# An antibody Fv against a Bacillota metallopeptidase family protein

The starting design is an antibody Fv modelled against a metallopeptidase family protein from Bacillota, possibly a single domain of it. Nothing here is measured in a lab: structures and outcomes alike are a model's predictions.

Target: MMLSIERVNQLLDEAVEDYPPQLLRQLTGGIVLLEDTVPDPDAGAEVYVLGEYCWDGLGRYIRLYYGSFAAVLSQEPEEVWAEELRRTLRHELTHHVEGLAGERSLERRDARQLEAFRSAGAYPPGGAGEEA

Starting design: VH: DVQLQESGPSLVKPSQTLSLTCSVTGDSDDPDVWSWIRKFPGNRLEYMGYVDDLGFTFYNPSLKSRISITRDTSKNQYYLDLNSVTTEDTATYYCANIGRQYWGQGTLVTVSA VL: DIVLTQSPATLSVTPGNSVSLSCRASQSVRSDLHWYQQKSHESPRLLIKYASRRLSGIPSRFRGRGRGTRFRLSINSVETEDFGMYFCQQTGYSDITFGGGTKLEIK

Predicted complex (target, then binder):
């Protein structure tokens, strides 16, 4: 079934409740649910980026792509959407936690850590604009 | 409350290096990102770059390799160096934590012979 | 370079009326478009990130919308403290750019 972006926002709000408030306050740019559909540039057709962790001039934040979730999950029941949102959010929050601990090697290890995402229609690290 | 203040020369000669300091006061333990932005005469804005609390930087390619942003964590200060300035670098310079809405008041730097 | 074209350059409005400011990108920036305000003699501030997300403390009369190449900032029932400059900014490419701005002034 196709969930509306509003319903997906509600599911996201529920998923966020699993985490300590201090962790979320340290995510200074918050979590942004965007309408975009983002194809995975490194994978074959119909593989999409579901989210990415960003650390840039707007702070530290997570981007989630509603269009990508819709492209992957449009024929799945709502509980599968909720499960995938939680999985994606957990993955991006793992990047945030490693960044808080001063780890920048996360990007070098992402290919191995993201294999589950690729098999479920997940994405490589978004990484656009990070860097020095 | 976090407060930011820019300091440095108000007049710089062409070909010299423009050097500014952003001093941050107030209590903040959270890792963060500190940006430099400038406003030219005629109200045009340019995003110059940032440094984060781990020392990683981003520089807008429009400034090529002329820009350096550094920090001194013991003084809670962030520095902008812009090399080989011309009169086109005359602008008001701001340091900012954009996401948290902390901005310095801005400092006008004039580049003139 | 990604050029952001803001229109109109100046917008005169009586307080209480509503306005809409336009920002057009020379190529798609997806949702990576942000709106800043700068009042006279003040520093800029970020109002809206990612086309539609207001920052904390920004009044609900400010609403952003758009995606791709066409973006708008709406201000419902303009208040006297709203007059000043408004800039769009894109971060979808490494050559981060601002639009030329729209001046919102009292009629």
């Amino acid at each position: 079934m196709m969930l509306s972006i509003e319903r997906v926002n509600q599911l996201l709000d529920e998923a966020v409740e699993d985490y300590p408030p201090q962790l979320l306050r340290q995510l200074t740019g918050g979590i942004v649910l965007l309408e975009d559909t983002v194809p995975d540039p490194d994978a074959g057709a119909e593989v999409y980026v579901l989210g990415e962790y960003c650390w840039d001039g707007l702070g530290r934040y997570i981007r989630l792509y509603y269009g990508s979730f819709a492209a992957v999950l449009s024929q799945e029941p709502e509980e599968v959407w909720a499960e995938e949102l939680r999985r994606t959010l957990r993955h991006e929050l793992t990047h945030h936690v490693e960044g808080l601990a001063g780890e920048r090697s996360l990007e070098r290890r992402d290919a191995r850590q993201l294999e589950a995402f690729r098999s479920a229609g997940a994405y490589p690290p978004g990484g656009a604009g990070e860097e020095a | 409350d976090v407060q930011l203040q820019e300091s440095g020369p108000s007049l710089v000669k062409p070909s010299q290096t423009l050097s500014l300091t952003c001093s941050v006061t107030g209590d903040s333990d959270d890792p963060d990102v500190w940006s430099w932005i400038r406003k030219f005469p005629g109200n045009r804005l340019e995003y110059m770059g940032y440094v984060d609390d781990l020392g990683f930087t981003f520089y807008n390619p429009s400034l090529k390799s002329r820009i350096s942003i550094t920090r001194d964590t013991s003084k809670n200060q962030y520095y902008l160096d812009l090399n080989s300035v011309t009169t086109e670098d005359t602008a008001t310079y701001y340091c900012a934590n954009i996401g948290r809405q902390y901005w310095g008041q801005g400092t006008l730097v004039t580049v003139s012979a | 370079d990604i050029v952001l074209t803001q229109s109109p350059a100046t917008l005169s409005v009586t307080p209480g009326n509503s306005v809409s400011l336009s920002c057009r990108a020379s190529q798609s920036v997806r949702s990576d478009l942000h709106w800043y305000q700068q009042k006279s003699h003040e520093s800029p501030r970020l109002l809206i990130k990612y086309a539609s997300r207001r920052l904390s403390g920004i009044p609900s009369r400010f609403r952003g919308r758009g995606r791709g190449t066409r973006f708008r900032l709406s201000i419902n029932s303009v208040e006297t403290e709203d007059f000043g400059m408004y800039f769009c900014q894109q971060t979808g490419y490494s050559d981060i750019t601002f639009g030329g701005g729209t001046k919102l002034e009292i009629k």

Binder residues carry H: (heavy chain) or L: (light chain), and target residues have no prefix. Numbering is sequential along each chain.

The heavy chain sits over the target's W55 and the loop from D56 to G59, and also reaches L100 and R104. The light chain lays L:Y50 across V32, L34, L58, Y61 and R63, with polar links to E35, D36 and R63 nearby. Each round makes one substitution in the working design, the best so far.

## CDR-H2 and CDR-L1

Round 1. What does D to Y at position H:52 do?

Result: The prediction is about unchanged. H:D52 rests on W55 and forms a salt bridge with R104. In a shifted pose, tyrosine lies against W55 and R60, H:L54 leaves W55, and H:D30 gains a hydrogen bond to Q26. The new contacts may offset the lost ones. H:D52 stays.

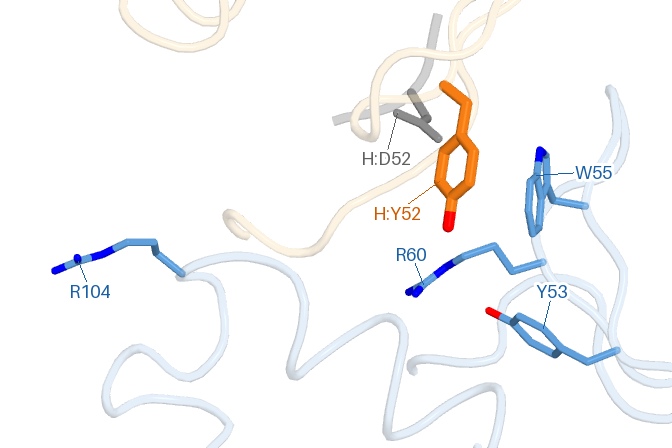
D to Y at H:52, with the old side chain gray, the new one orange, and target residues Y53, W55, R60 and R104 blue. These views use one predicted model apiece and draw its polar contacts as dashes; the text goes by what most predictions agree on, which may be fewer bonds.

Round 2. How does S to T at position L:31 fare?

Result: It is a predicted loss, so serine remains. L:S31 hydrogen-bonds to D36, whereas the threonine variant cannot be placed reliably. Threonine keeps the hydroxyl, but its extra methyl may crowd the site or turn that hydroxyl away.

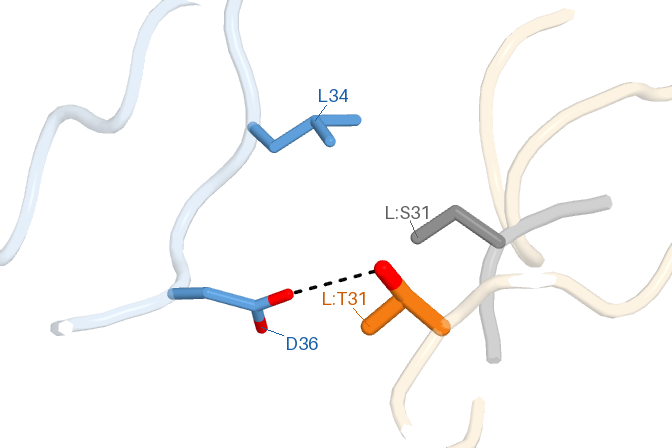
S to T at H:31's light-chain counterpart L:31, with target L34 and D36.

Round 3. What follows from F to V at position H:56?

Result: The model sees little difference. H:F56 leans on R104, while the shorter valine finds no lasting partner, suggesting that this contact contributes little. Phenylalanine stays.

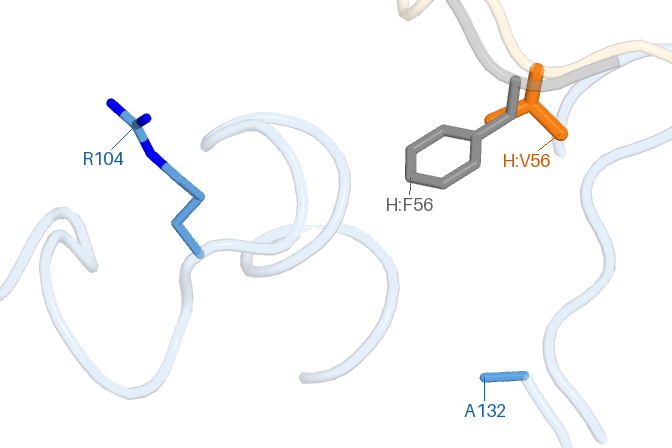
F to V at H:56, with target R104 and A132.

Round 4. What about D to N at position L:32?

Result: The design is less likely to bind, by the model, and keeps its aspartate. L:D32 forms a salt bridge with R63, and with asparagine the pose becomes uncertain. The two side chains are nearly the same shape, so the missing charge is the likely cause.

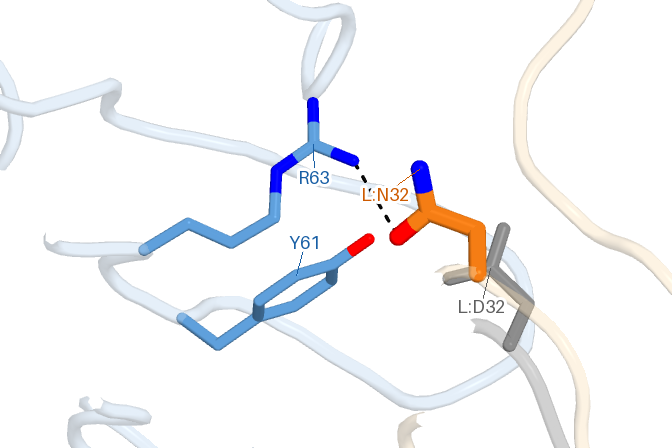
D to N at L:32, with target Y61 and R63.

Round 5. What happens with Y to N at position H:50?

Result: A predicted loss follows, and tyrosine is retained. H:Y50 covers D56 and G57 and hydrogen-bonds to the W55 backbone. The variant yields no dependable arrangement. Asparagine is probably too short for that bond, and it lacks a ring to lay against the loop.

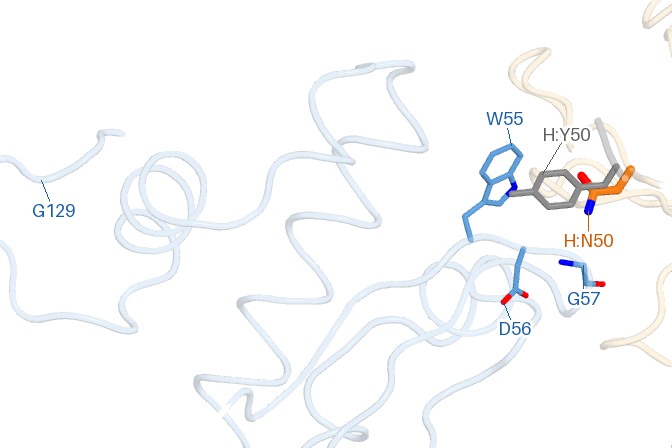
Y to N at H:50, with target W55, D56, G57 and G129.

## CDR-L2 and CDR-H2

Round 6. What does R to Q at position L:53 do?

Result: It brings a predicted gain, and L:Q53 enters the working design. Arginine only grazes N9, V32 and L33. Glutamine settles against V32 and hydrogen-bonds to the L33 backbone, while a shift in pose brings H:D30 onto Q26. A shorter, neutral amide seems to suit this strand better than a long, charged side chain.

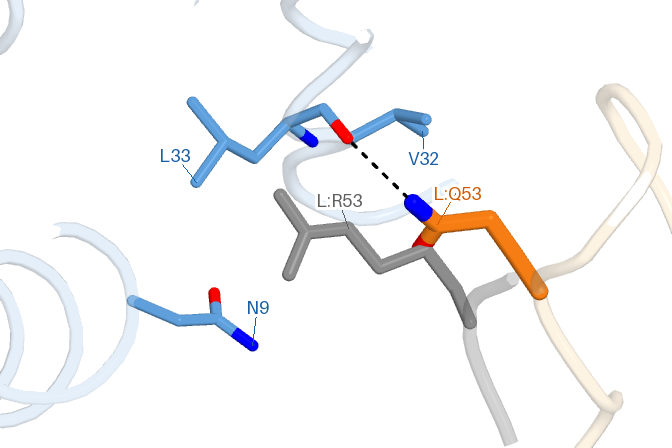
R to Q at L:53, with target N9, V32 and L33.

Round 7. How does F to I at position H:56 fare?

Result: Predicted binding is much the same, so phenylalanine remains. In the current pose it touches L106 and L114, whereas isoleucine holds no consistent contact. The binder shifts, and H:Y50 and H:D52 gain hydrogen bonds to W55. As with valine, the ring appears dispensable.

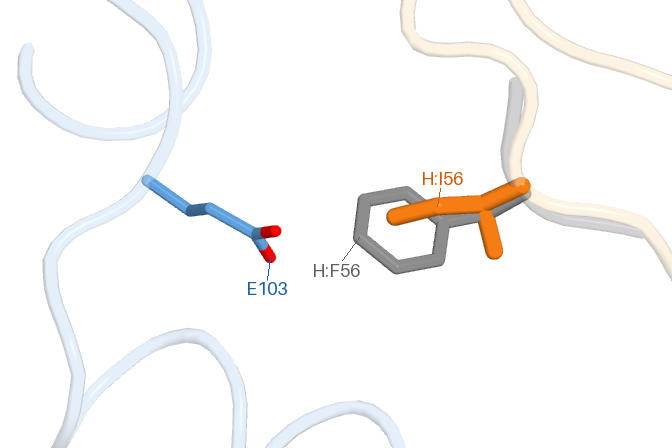
F to I at H:56, with target E103 and the old binder overlaid on the new pose.

## CDR-H3

Round 8. What comes of G to P at position H:99?

Result: The predicted gain is large, and H:P99 is carried forward. Glycine merely brushes L58, but proline presses against T28, L58 and G59. The pose moves, taking H:D30 off Q26 and H:V33 off G59. Proline's ring probably fills space that glycine leaves empty, and it may also stiffen the binder's loop.

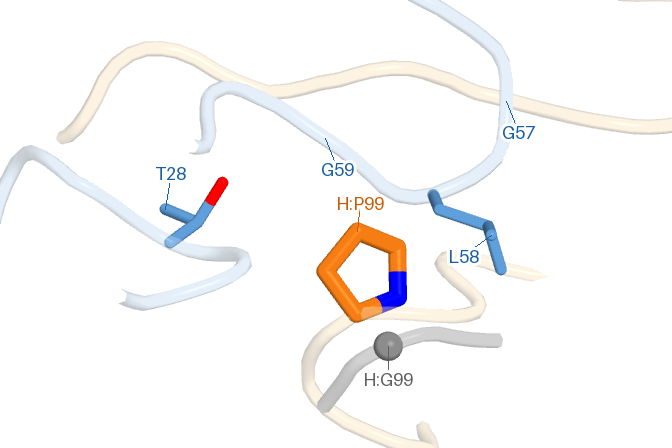
G to P at H:99, with target T28, G57, L58 and G59.

Round 9. What about I to L at position H:98?

Result: By the model, the design is more likely to bind, so H:L98 is adopted. Isoleucine scarcely reaches G57 and L58, while leucine packs against L58. As the pose adjusts, L:T91 meets L58 and L:Y50 leaves it. H:D52 stops packing against W55, and L:K49 loses its hydrogen bond to the G29 backbone. Leucine branches farther from the backbone than isoleucine, which may fit the same nonpolar bulk more closely around L58.

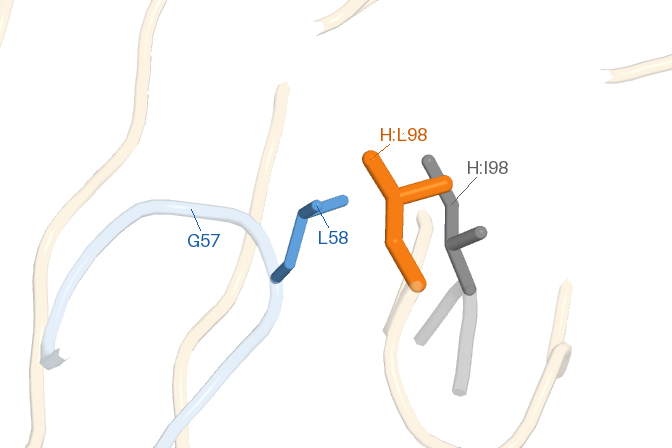
I to L at H:98, with target G57 and L58 and the old binder overlaid on the new pose.

## The light-chain loops and CDR-H1

Round 10. What does Y to W at position L:93 do?

Result: There is no clear predicted change, and tyrosine stays. L:Y93 only skims S119, and tryptophan finds no stable contact in the shifted pose. The position seems too peripheral for a bigger ring to help.

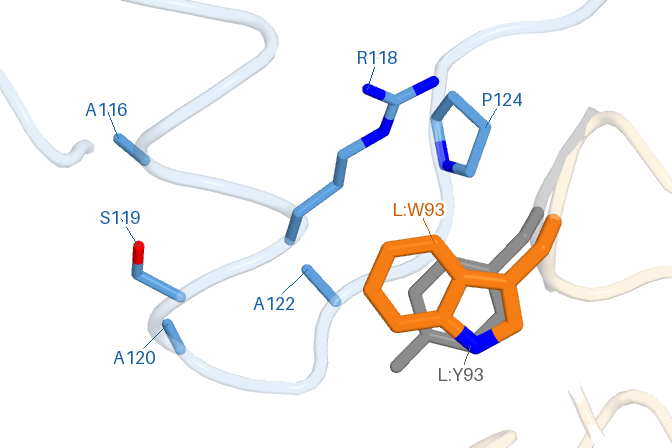
Y to W at L:93, with target residues including R118, S119 and A120.

Round 11. What happens with Y to Q at position L:50?

Result: The model predicts a large loss, so the substitution is dropped. The pose shifts, yet glutamine touches V32 and L34 just as tyrosine does, so the contacts alone do not explain the outcome. A broad aromatic ring may cover these nonpolar residues better than a flexible amide.

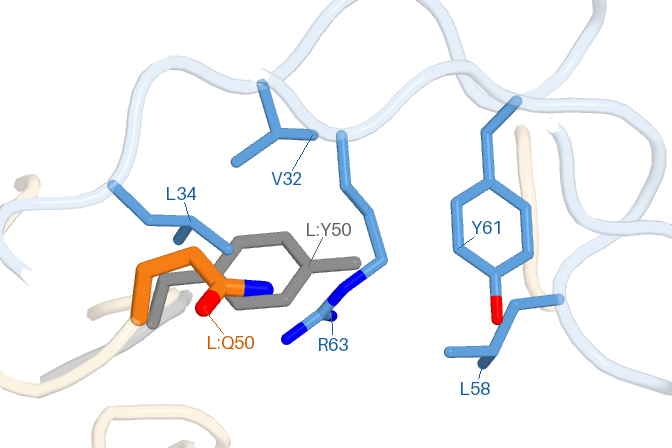
Y to Q at L:50, with target V32, L34, L58, Y61 and R63.

Round 12. How does R to K at position L:30 fare?

Result: The prediction holds about level, and arginine remains. Both positive side chains lie against D36, so they appear interchangeable here. The pose shifts and L:R67 loses its salt bridge with E35, at no evident net cost.

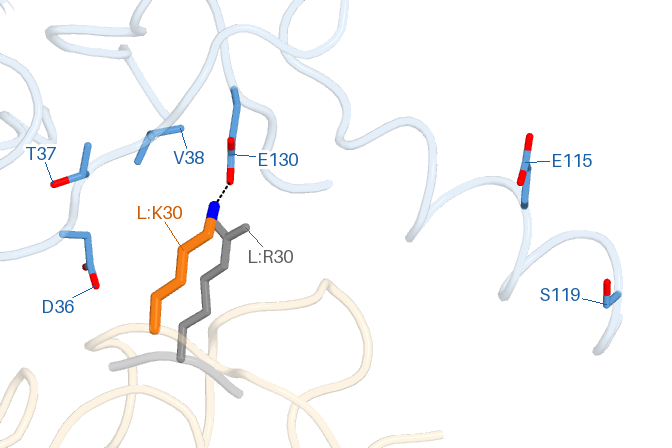
R to K at L:30, with target residues including D36, T37 and V38.

Round 13. What follows from Y to R at position L:50?

Result: The variant is far less likely to bind, by the model, and tyrosine is kept. Arginine still meets V32 but gives up L34, and the altered pose breaks the hydrogen bond from L:Q53 to the L33 backbone. Together with glutamine, this suggests that a flexible polar side chain, charged or not, replaces the ring poorly.

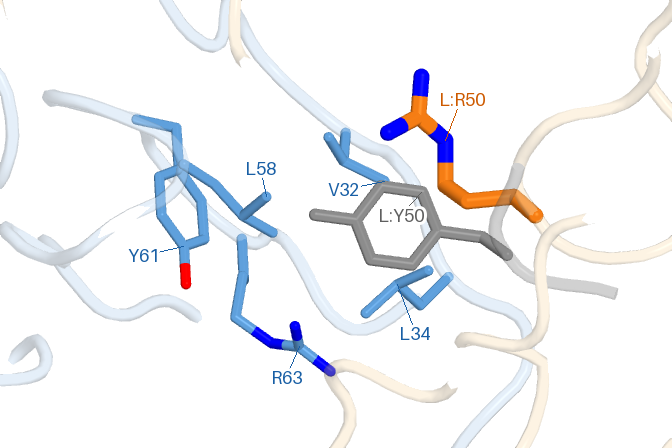
Y to R at L:50, with target V32, L34, L58, Y61 and R63.

Round 14. What comes of P to L at position H:31?

Result: The model rates the two about equally, so proline stays. H:P31 rests on Q26 and L100, while leucine keeps no regular contact. In the shifted pose, H:D32 packs against T28, hydrogen-bonds to it and forms a salt bridge with R60, which may compensate.

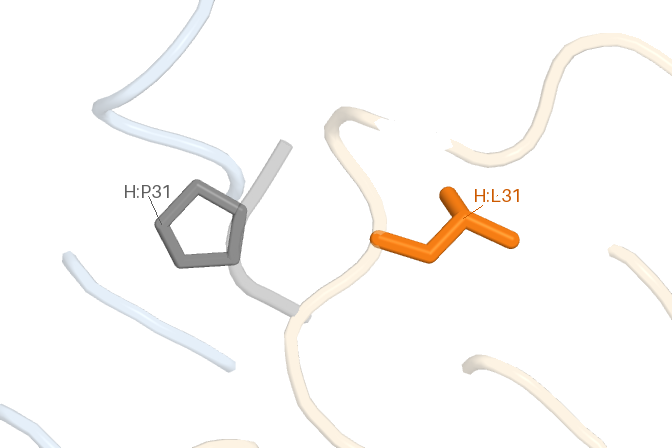
P to L at H:31, with the old binder overlaid on the new pose and no target residue near enough to draw.

## The whole interface

The best design is the working design from round 9, a large predicted gain over the start. It carries R to Q at L:53, G to P at H:99 and I to L at H:98.

Final design: VH: DVQLQESGPSLVKPSQTLSLTCSVTGDSDDPDVWSWIRKFPGNRLEYMGYVDDLGFTFYNPSLKSRISITRDTSKNQYYLDLNSVTTEDTATYYCANLPRQYWGQGTLVTVSA VL: DIVLTQSPATLSVTPGNSVSLSCRASQSVRSDLHWYQQKSHESPRLLIKYASQRLSGIPSRFRGRGRGTRFRLSINSVETEDFGMYFCQQTGYSDITFGGGTKLEIK

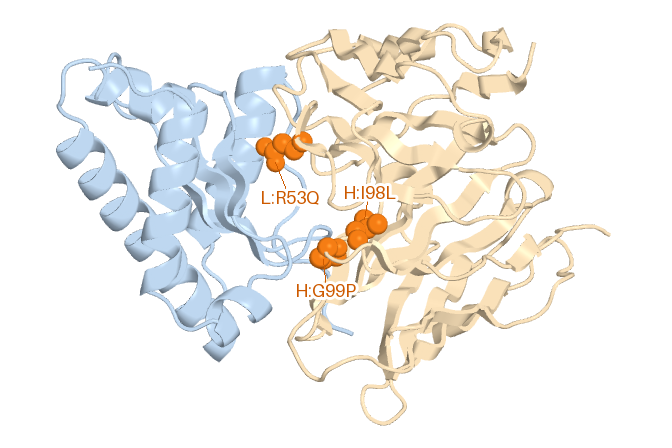
The final complex, with the target pale blue, the binder pale orange and the side chains that differ from the start as orange spheres.

The predictions favor close nonpolar packing around the target's L58, supplied by leucine at H:98 and proline at H:99. Along the strand from V32 to L34, they favor tyrosine at L:50 to cover the side chains and glutamine at L:53 to bond with the backbone. They also favor tyrosine at H:50 against D56 and G57, a negative charge at L:32 facing R63, and a small hydroxyl side chain at L:31 beside D36.

Positions H:31, H:52, H:56, L:30 and L:93 tolerate the substitutions tried, without predicted benefit. By the model, the changes to avoid are trading either tyrosine at position 50 for a nonaromatic polar residue, neutralizing L:D32, and adding a branch at L:31.